# Editing a nanobody against a tRNA-binding domain

The surface this nanobody covers is made of strands, loops and a helical edge, where methionines and other nonpolar side chains lie among lysines, glutamates and an arginine. It belongs to the tRNA-binding domain of the phenylalanine–tRNA ligase beta subunit from *Oceanobacillus iheyensis*.

Target sequence: AEKNENIVVGYVETCEKHPDADKLNVTQVSVGEETLQIVCGAPNIAKGQKVAVAKPGAVLPGNMKIKKVKLRGVESNGMICSLQELGLEEKYIPTDIAEGIFVFPEDEDIEVGSKVD

Starting nanobody: AVQLQASGGGFVQPGGSLRLSCAASGFRFSLATMGWFRQAPGKEREFVSAINRRGTSTYYADSVKGRFTISRDNSKNTVYLQMNSLRAEDTATYYCAAGPHSYNPDDDSEAYNYWGQGTQVTVSS

Co-folded model of the target and the binder:
Amino acid sequence: AEKNENIVVGYVETCEKHPDADKLNVTQVSVGEETLQIVCGAPNIAKGQKVAVAKPGAVLPGNMKIKKVKLRGVESNGMICSLQELGLEEKYIPTDIAEGIFVFPEDEDIEVGSKVD
Amino acid sequence: AVQLQASGGGFVQPGGSLRLSCAASGFRFSLATMGWFRQAPGKEREFVSAINRRGTSTYYADSVKGRFTISRDNSKNTVYLQMNSLRAEDTATYYCAAGPHSYNPDDDSEAYNYWGQGTQVTVSS
Repeated sequence: AEKNENIVVGYVETCEKHPDADKLNVTQVSVGEETLQIVCGAPNIAKGQKVAVAKPGAVLPGNMKIKKVKLRGVESNGMICSLQELGLEEKYIPTDIAEGIFVFPEDEDIEVGSKVD
Repeated sequence: AVQLQASGGGFVQPGGSLRLSCAASGFRFSLATMGWFRQAPGKEREFVSAINRRGTSTYYADSVKGRFTISRDNSKNTVYLQMNSLRAEDTATYYCAAGPHSYNPDDDSEAYNYWGQGTQVTVSS
């Protein structure tokens, strides 16, 4: 039987420029019991954010499978998702955030490691 | 099941043109970065071009920049590669590929999750 990992809430502990790519950042993202290195190309990624993390093995709405990859030579153990990748239709997404990752509101008490529904 | 069906290859003389098409099904095409890669016999697969989900940003390997143009039609779930001023070194099997848009369009084959079976382009006198 196939196993799909859920999309979970992560906390961006560090965010540093990728050594070989100007538009990529190497992040360390806590998902509760573990921290994942994730390479992210979104313009709005920053330290201190709560984000939606697709772990390796997750299947996104629209049938895109997420796997462990190397991006420009740096390992990425999952993906930080956009609202579109979480299943929200494009027409309902404000244009100023349509090209980046989803960031949970800072005033929302959301538990790191919990499932994103 | 996911399918990426590349077509449009063939034999062409140096200086000629071909247009490749890749029809996609089985995943949400409008959320994918689409790319073209190529592999000549005895060589490693190499990046050719990529286009973001909306078609607003395009990327090209230096060896094809100015000669090849990538485009997409999301209403037809199809990505295209217009190849002009073809050279003998462009001879290869051309593969289309799809990956999640949040990887941000990239020349790294690791960013692509789904791959087509390819179409042959042969440039010879």

All structures and all effects of edits come from computer prediction, not measurement. Residues are numbered sequentially along each chain, without an antibody numbering scheme. Each design is made from, and compared with, the best so far, called the parent.

At the start, the binder's third binding loop, CDR3, stretches across target M64, I66, L71 and M79. CDR1 meets target G62 and N63, while CDR2 forms salt bridges with target E90 and E99.

## Y112E

What happens when a CDR3 tyrosine becomes glutamate? Y112E is predicted to bind far worse. Binder Y112 only grazes target K67, and the edited nanobody cannot be placed reliably on the target. So light a contact does not explain the loss, though the ring may help CDR3 hold its shape. The starting design remains the parent.

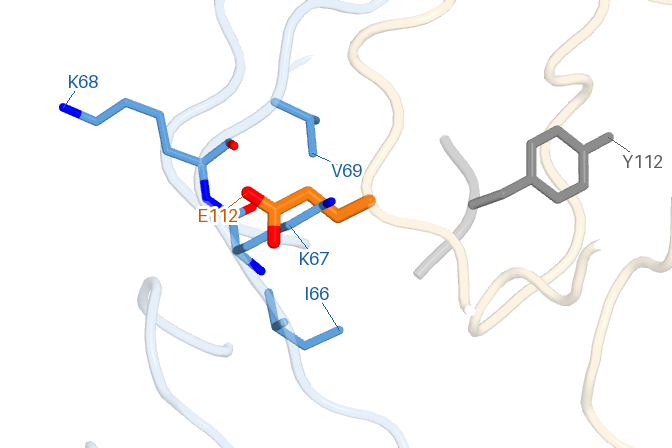
Y112E laid onto the parent's pose, with the old side chain gray, the new one orange, and target I66, K67, K68 and V69 blue. Throughout, dashed lines are the polar contacts of just the one model drawn; only those that persist from model to model count as bonds in the text.

## N104L/E110G

How does CDR3 respond to losing two polar side chains? N104L/E110G is predicted to be tolerated, with binding about level. Binder N104 hydrogen-bonds to the backbone of target G41, whereas leucine leans on target L24. Position 110 stays marginal beside target K67 and V69.

Elsewhere, binder F27 reaches target M64, but binder Y103 loses target V69 and M79. The gains and losses may cancel, and neither edit is carried forward.

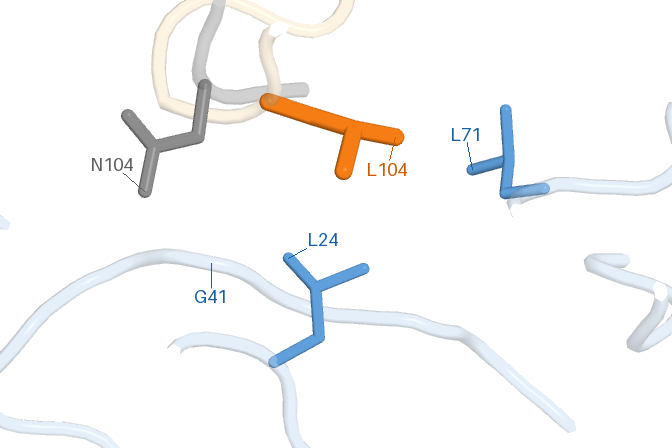
N104L with target L24, G41 and L71.

## Y103V/Y112R

What if two CDR3 tyrosines become valine and arginine? Y103V/Y112R is predicted to be damaging. Binder Y103 lies against target V69, L71 and M79 and hydrogen-bonds to the backbone of target K67. The smaller valine keeps only M79. Binder R112 skims target K67, as the tyrosine does. Lost coverage at 103 is a plausible cause, but the arginine may contribute, and both edits are dropped.

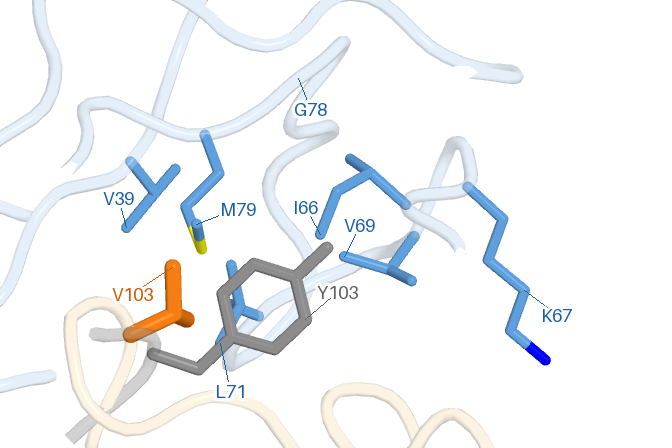
Y103V with target V39, I66, K67, V69, L71, G78 and M79.

## Y114H

Does a smaller ring at the end of CDR3 matter? With Y114H, the design is predicted to bind better. Both rings rest on target M64, but the hydrogen bond moves from the backbone of target N63 to that of G62.

The whole binder shifts. Its G26 and R28 give up their backbone bonds to this stretch, while its F27, T56 and Y59 gain target M64, K23 and R72, respectively. The shorter histidine may permit a better overall seating. This design becomes the parent.

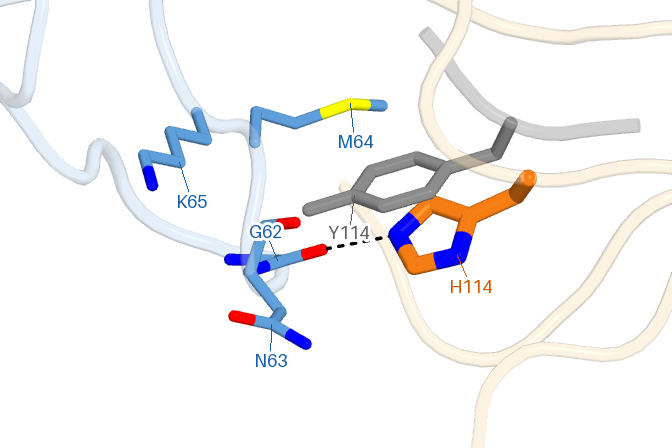
Y114H with target G62, N63, M64 and K65.

## G99Q/P105L

What comes of replacing a glycine and a proline in CDR3? G99Q/P105L is predicted to be severely damaging and is not kept. In the parent, binder G99 only brushes target M64, as binder P105 does target L71. The new design has no dependable pose. Glycine allows unusual backbone angles and proline restricts them, so either edit could disturb the loop's shape.

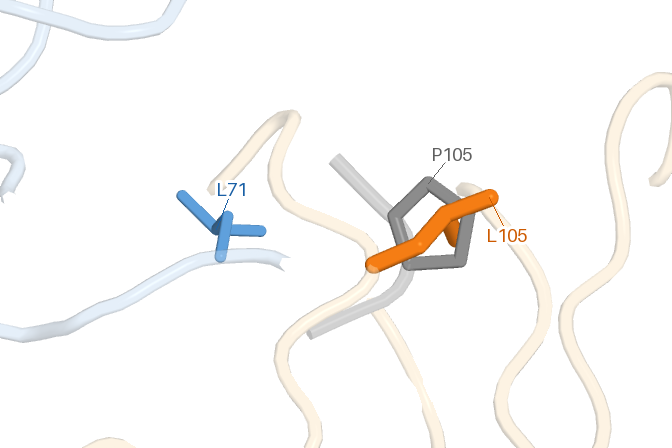
P105L laid onto the parent's pose, beside target L71.

## D106P

How does proline fare in place of a CDR3 aspartate? The D106P design is predicted to bind much worse. Binder D106 sits against target L71, while proline finds no lasting contact. The binder shifts, regaining its earlier bonds to target G62 and N63 but losing the contacts that its F27, T56 and Y59 make in the parent. Proline's rigid backbone may bend the loop unfavorably. The parent stands.

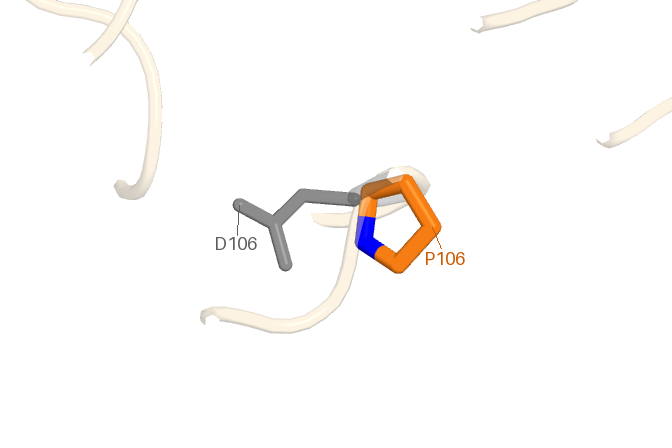
D106P, with the parent laid onto the new pose and no target residue near enough to draw.

## H101D

What does an acid do at binder position 101? H101D is predicted to bind worse. Histidine rests on target M79, whereas aspartate makes only glancing contact with target M79 and E85. Binder S102 also loses its hydrogen bond to E85, although binder D107 gains a salt bridge to target R72. A short, negative side chain probably suits neither the nonpolar methionine nor the nearby glutamate. Histidine stays.

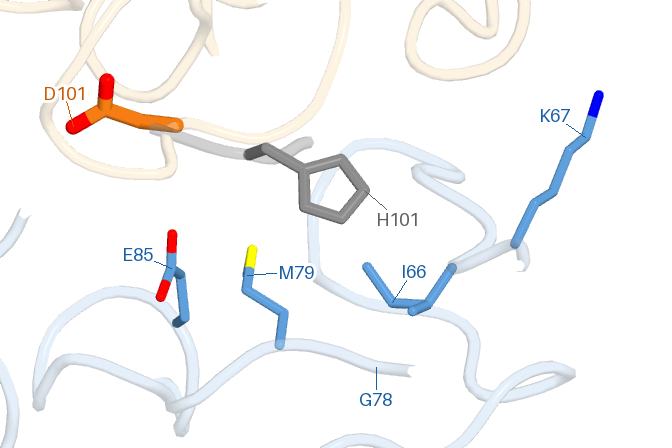
H101D with target I66, K67, G78, M79 and E85.

## E110P/N113Y

What follows from placing proline and tyrosine late in CDR3? E110P/N113Y is predicted to be highly damaging. Binder E110 forms a salt bridge with target K67 in this parent, while proline merely grazes target V69. At binder position 113, tyrosine keeps target M64 but loses asparagine's packing and backbone hydrogen bond with target K65. The pose shifts too. Added rigidity, added bulk or both could be responsible, and neither edit is retained.

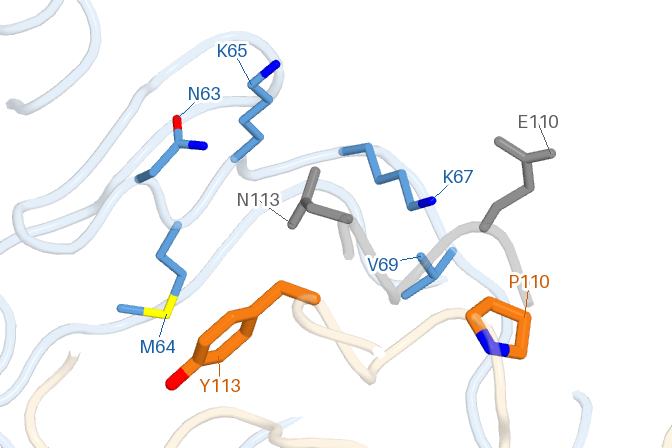
E110P/N113Y with target N63, M64, K65, K67 and V69.

## S57R/P100L

How do larger side chains in CDR2 and CDR3 play out? S57R/P100L is predicted to bind far worse, so the parent is unchanged. Binder S57 hardly reaches target K23, but binder P100 nestles against target M64 and I66. After the edits, no reliable pose emerges. Losing proline's compact fit on this nonpolar patch is a reasonable suspect, though its effect cannot be separated from the arginine's.

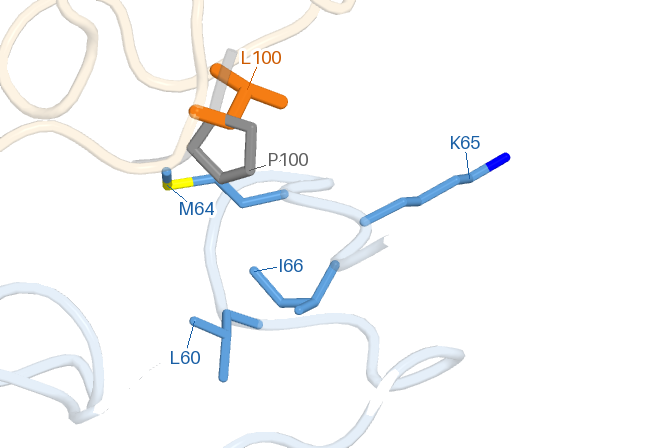
P100L with target L60, M64, K65 and I66.

## T56D/E110G

What if CDR2 gains an acid while CDR3 loses one? T56D/E110G is predicted to be advantageous. Binder position 56 keeps its backbone hydrogen bond to target K23, and aspartate may complement that lysine's charge. Glycine at 110 gives up the salt bridge to target K67, while binder D107 gains packing against target R72.

The salt bridge therefore looks dispensable. E110G also appears in the earlier neutral pair, but on another parent, so neither edit can claim the gain alone. Both enter the new parent.

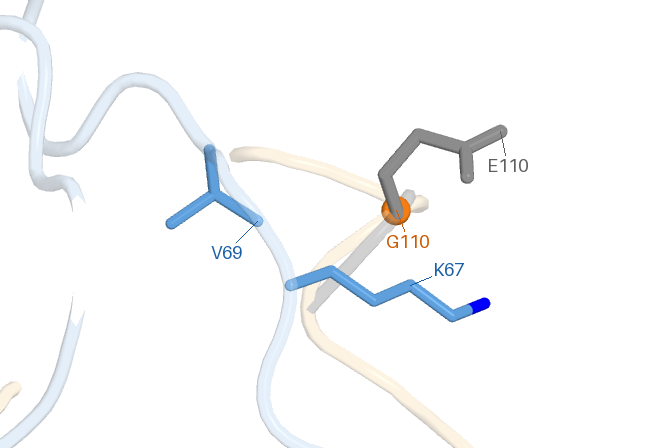
E110G with target K67 and V69.

## R53Q/G99V

What is the effect of glutamine in CDR2 together with valine in CDR3? R53Q/G99V is predicted to bind much worse and is discarded. Binder R53 only skirts target S82, Q84 and E90, and binder G99 just reaches target M64. The design cannot be positioned with confidence, so contacts offer little explanation. Both designs that replace G99 fare badly, hinting that a side chain fits poorly there, but each carries a second edit.

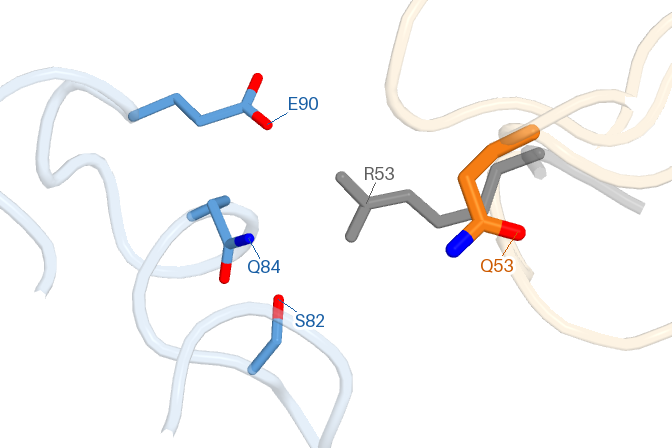
R53Q with target S82, Q84 and E90.

## H114Y

How does the original tyrosine behave in the current parent? Restoring it with H114Y is predicted to be damaging. The ring still lies on target M64, but bonds to the backbone of target N63 and K65 in place of G62. The binder shifts, its G26 and R28 recover their starting bonds, and its F27, D56 and Y59 lose target M64, K23 and R72. This mirrors Y114H and supports the idea that position 114 steers the pose. Histidine is kept.

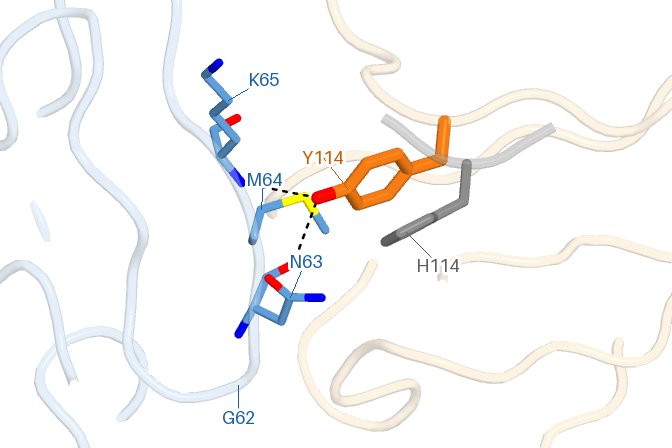
H114Y with target G62, N63, M64 and K65.

## N104I/N113S

What happens when two CDR3 asparagines become isoleucine and serine? N104I/N113S is predicted to bind better and becomes the parent. Binder N104 hydrogen-bonds to the backbone of target V39 and G41 and touches target L71. Isoleucine trades those bonds for a nonpolar seat among target L24, V39, C40 and L71. Serine at 113 keeps target M64 but loses the bond to target K65's backbone.

Binder R28 and P105 gain hydrogen bonds to target L88 and R72, respectively, while binder D56 loses its bond to target K23. Burying isoleucine may help, but serine could contribute. The earlier leucine design is neutral, suggesting that shape or context matters alongside hydrophobicity.

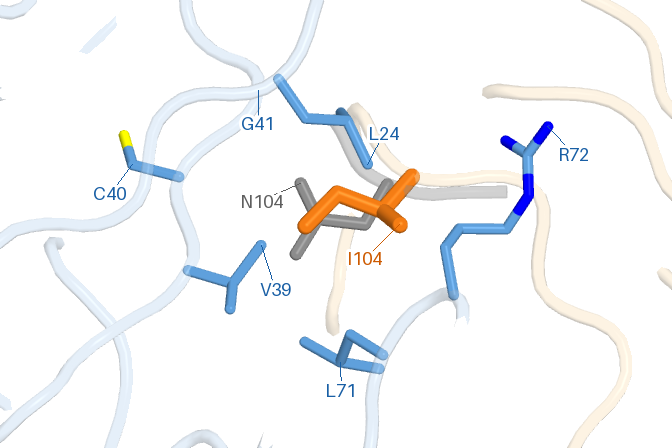
N104I with target L24, V39, C40, G41, L71 and R72.

## D108W

What does a large aromatic ring do at binder position 108? D108W is predicted to be strongly damaging and is left behind. Aspartate lightly touches target K70, whereas tryptophan presses against target V69 and K70. Meanwhile, binder P105 loses its backbone hydrogen bond to target R72. The bulk may strain the loop, though these contacts do not fully explain so large a loss.

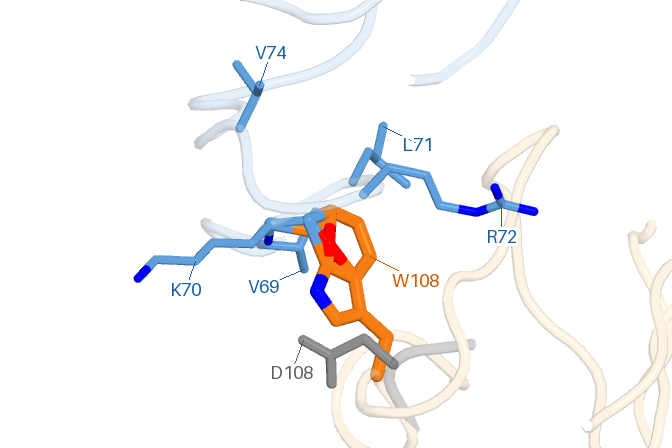
D108W with target V69, K70, L71, R72 and V74.

## I104K/P105Q

How do two long, polar side chains fare in the middle of CDR3? With I104K/P105Q, the design is predicted to bind far worse. Lysine leaves isoleucine's nonpolar seat to touch target G41 and bond to the backbone of target E99. Glutamine lies against target L24 and R72 without proline's backbone bond to R72. The pose shifts, and binder Y59 loses target R72 as well. A charge unsuited to the nonpolar seat and a looser loop may both contribute. Neither edit is adopted.

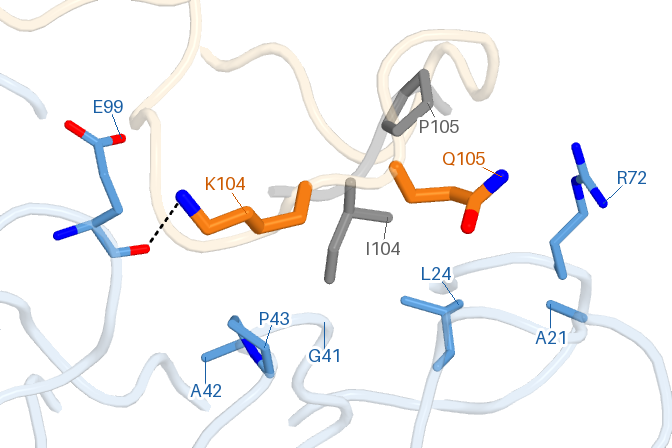
I104K/P105Q with target A21, L24, G41, A42, P43, R72 and E99.

## T56D/N104I/E110G/N113S/Y114H

These accumulated edits give the best design overall. It is predicted to bind far better than the start, with a confidently modelled interface.

Final sequence: AVQLQASGGGFVQPGGSLRLSCAASGFRFSLATMGWFRQAPGKEREFVSAINRRGDSTYYADSVKGRFTISRDNSKNTVYLQMNSLRAEDTATYYCAAGPHSYIPDDDSGAYSHWGQGTQVTVSS

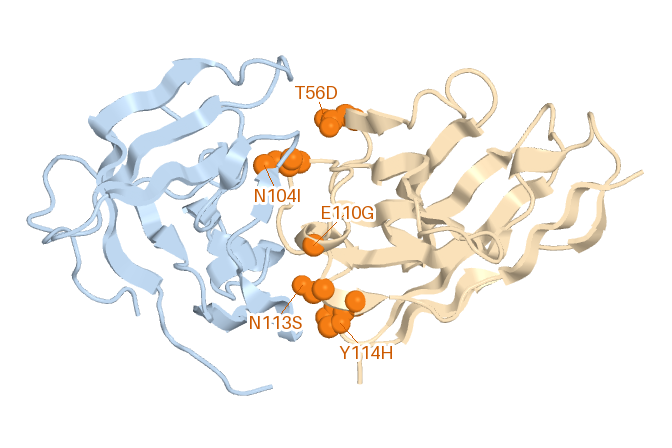
The final complex, with the target pale blue, the binder pale orange and side chains that differ from the start as orange spheres.

## What this target wants from a binder

The predictions favor a CDR3 that fits closely over the target's nonpolar surface. Compact binder P100 covers target M64 and I66, the ring of binder H101 covers target L71 and M79, and branched binder I104 sits among target L24, V39, C40 and L71. Aromatic binder Y103 lies along target G41, A42, P43 and G100. At binder position 114, histidine is favored over tyrosine, a preference seen in both directions.

Around this core, binder F27 and Y59 rest on target M64 and R72. Binder S102 hydrogen-bonds to target E85, binder R54 pairs with target E99, and binder R28 bonds to the backbone of target Q84 and L88. Binder D56, G110 and S113 suit this arrangement, although they, like I104, arrive only in paired edits.

The predictions disfavor an acid at binder position 101 or 112, proline at 106 and tryptophan at 108. Paired edits also caution against lysine at 104 and against replacing binder G99, P100 or P105, which may preserve the loop shape that the other contacts depend on.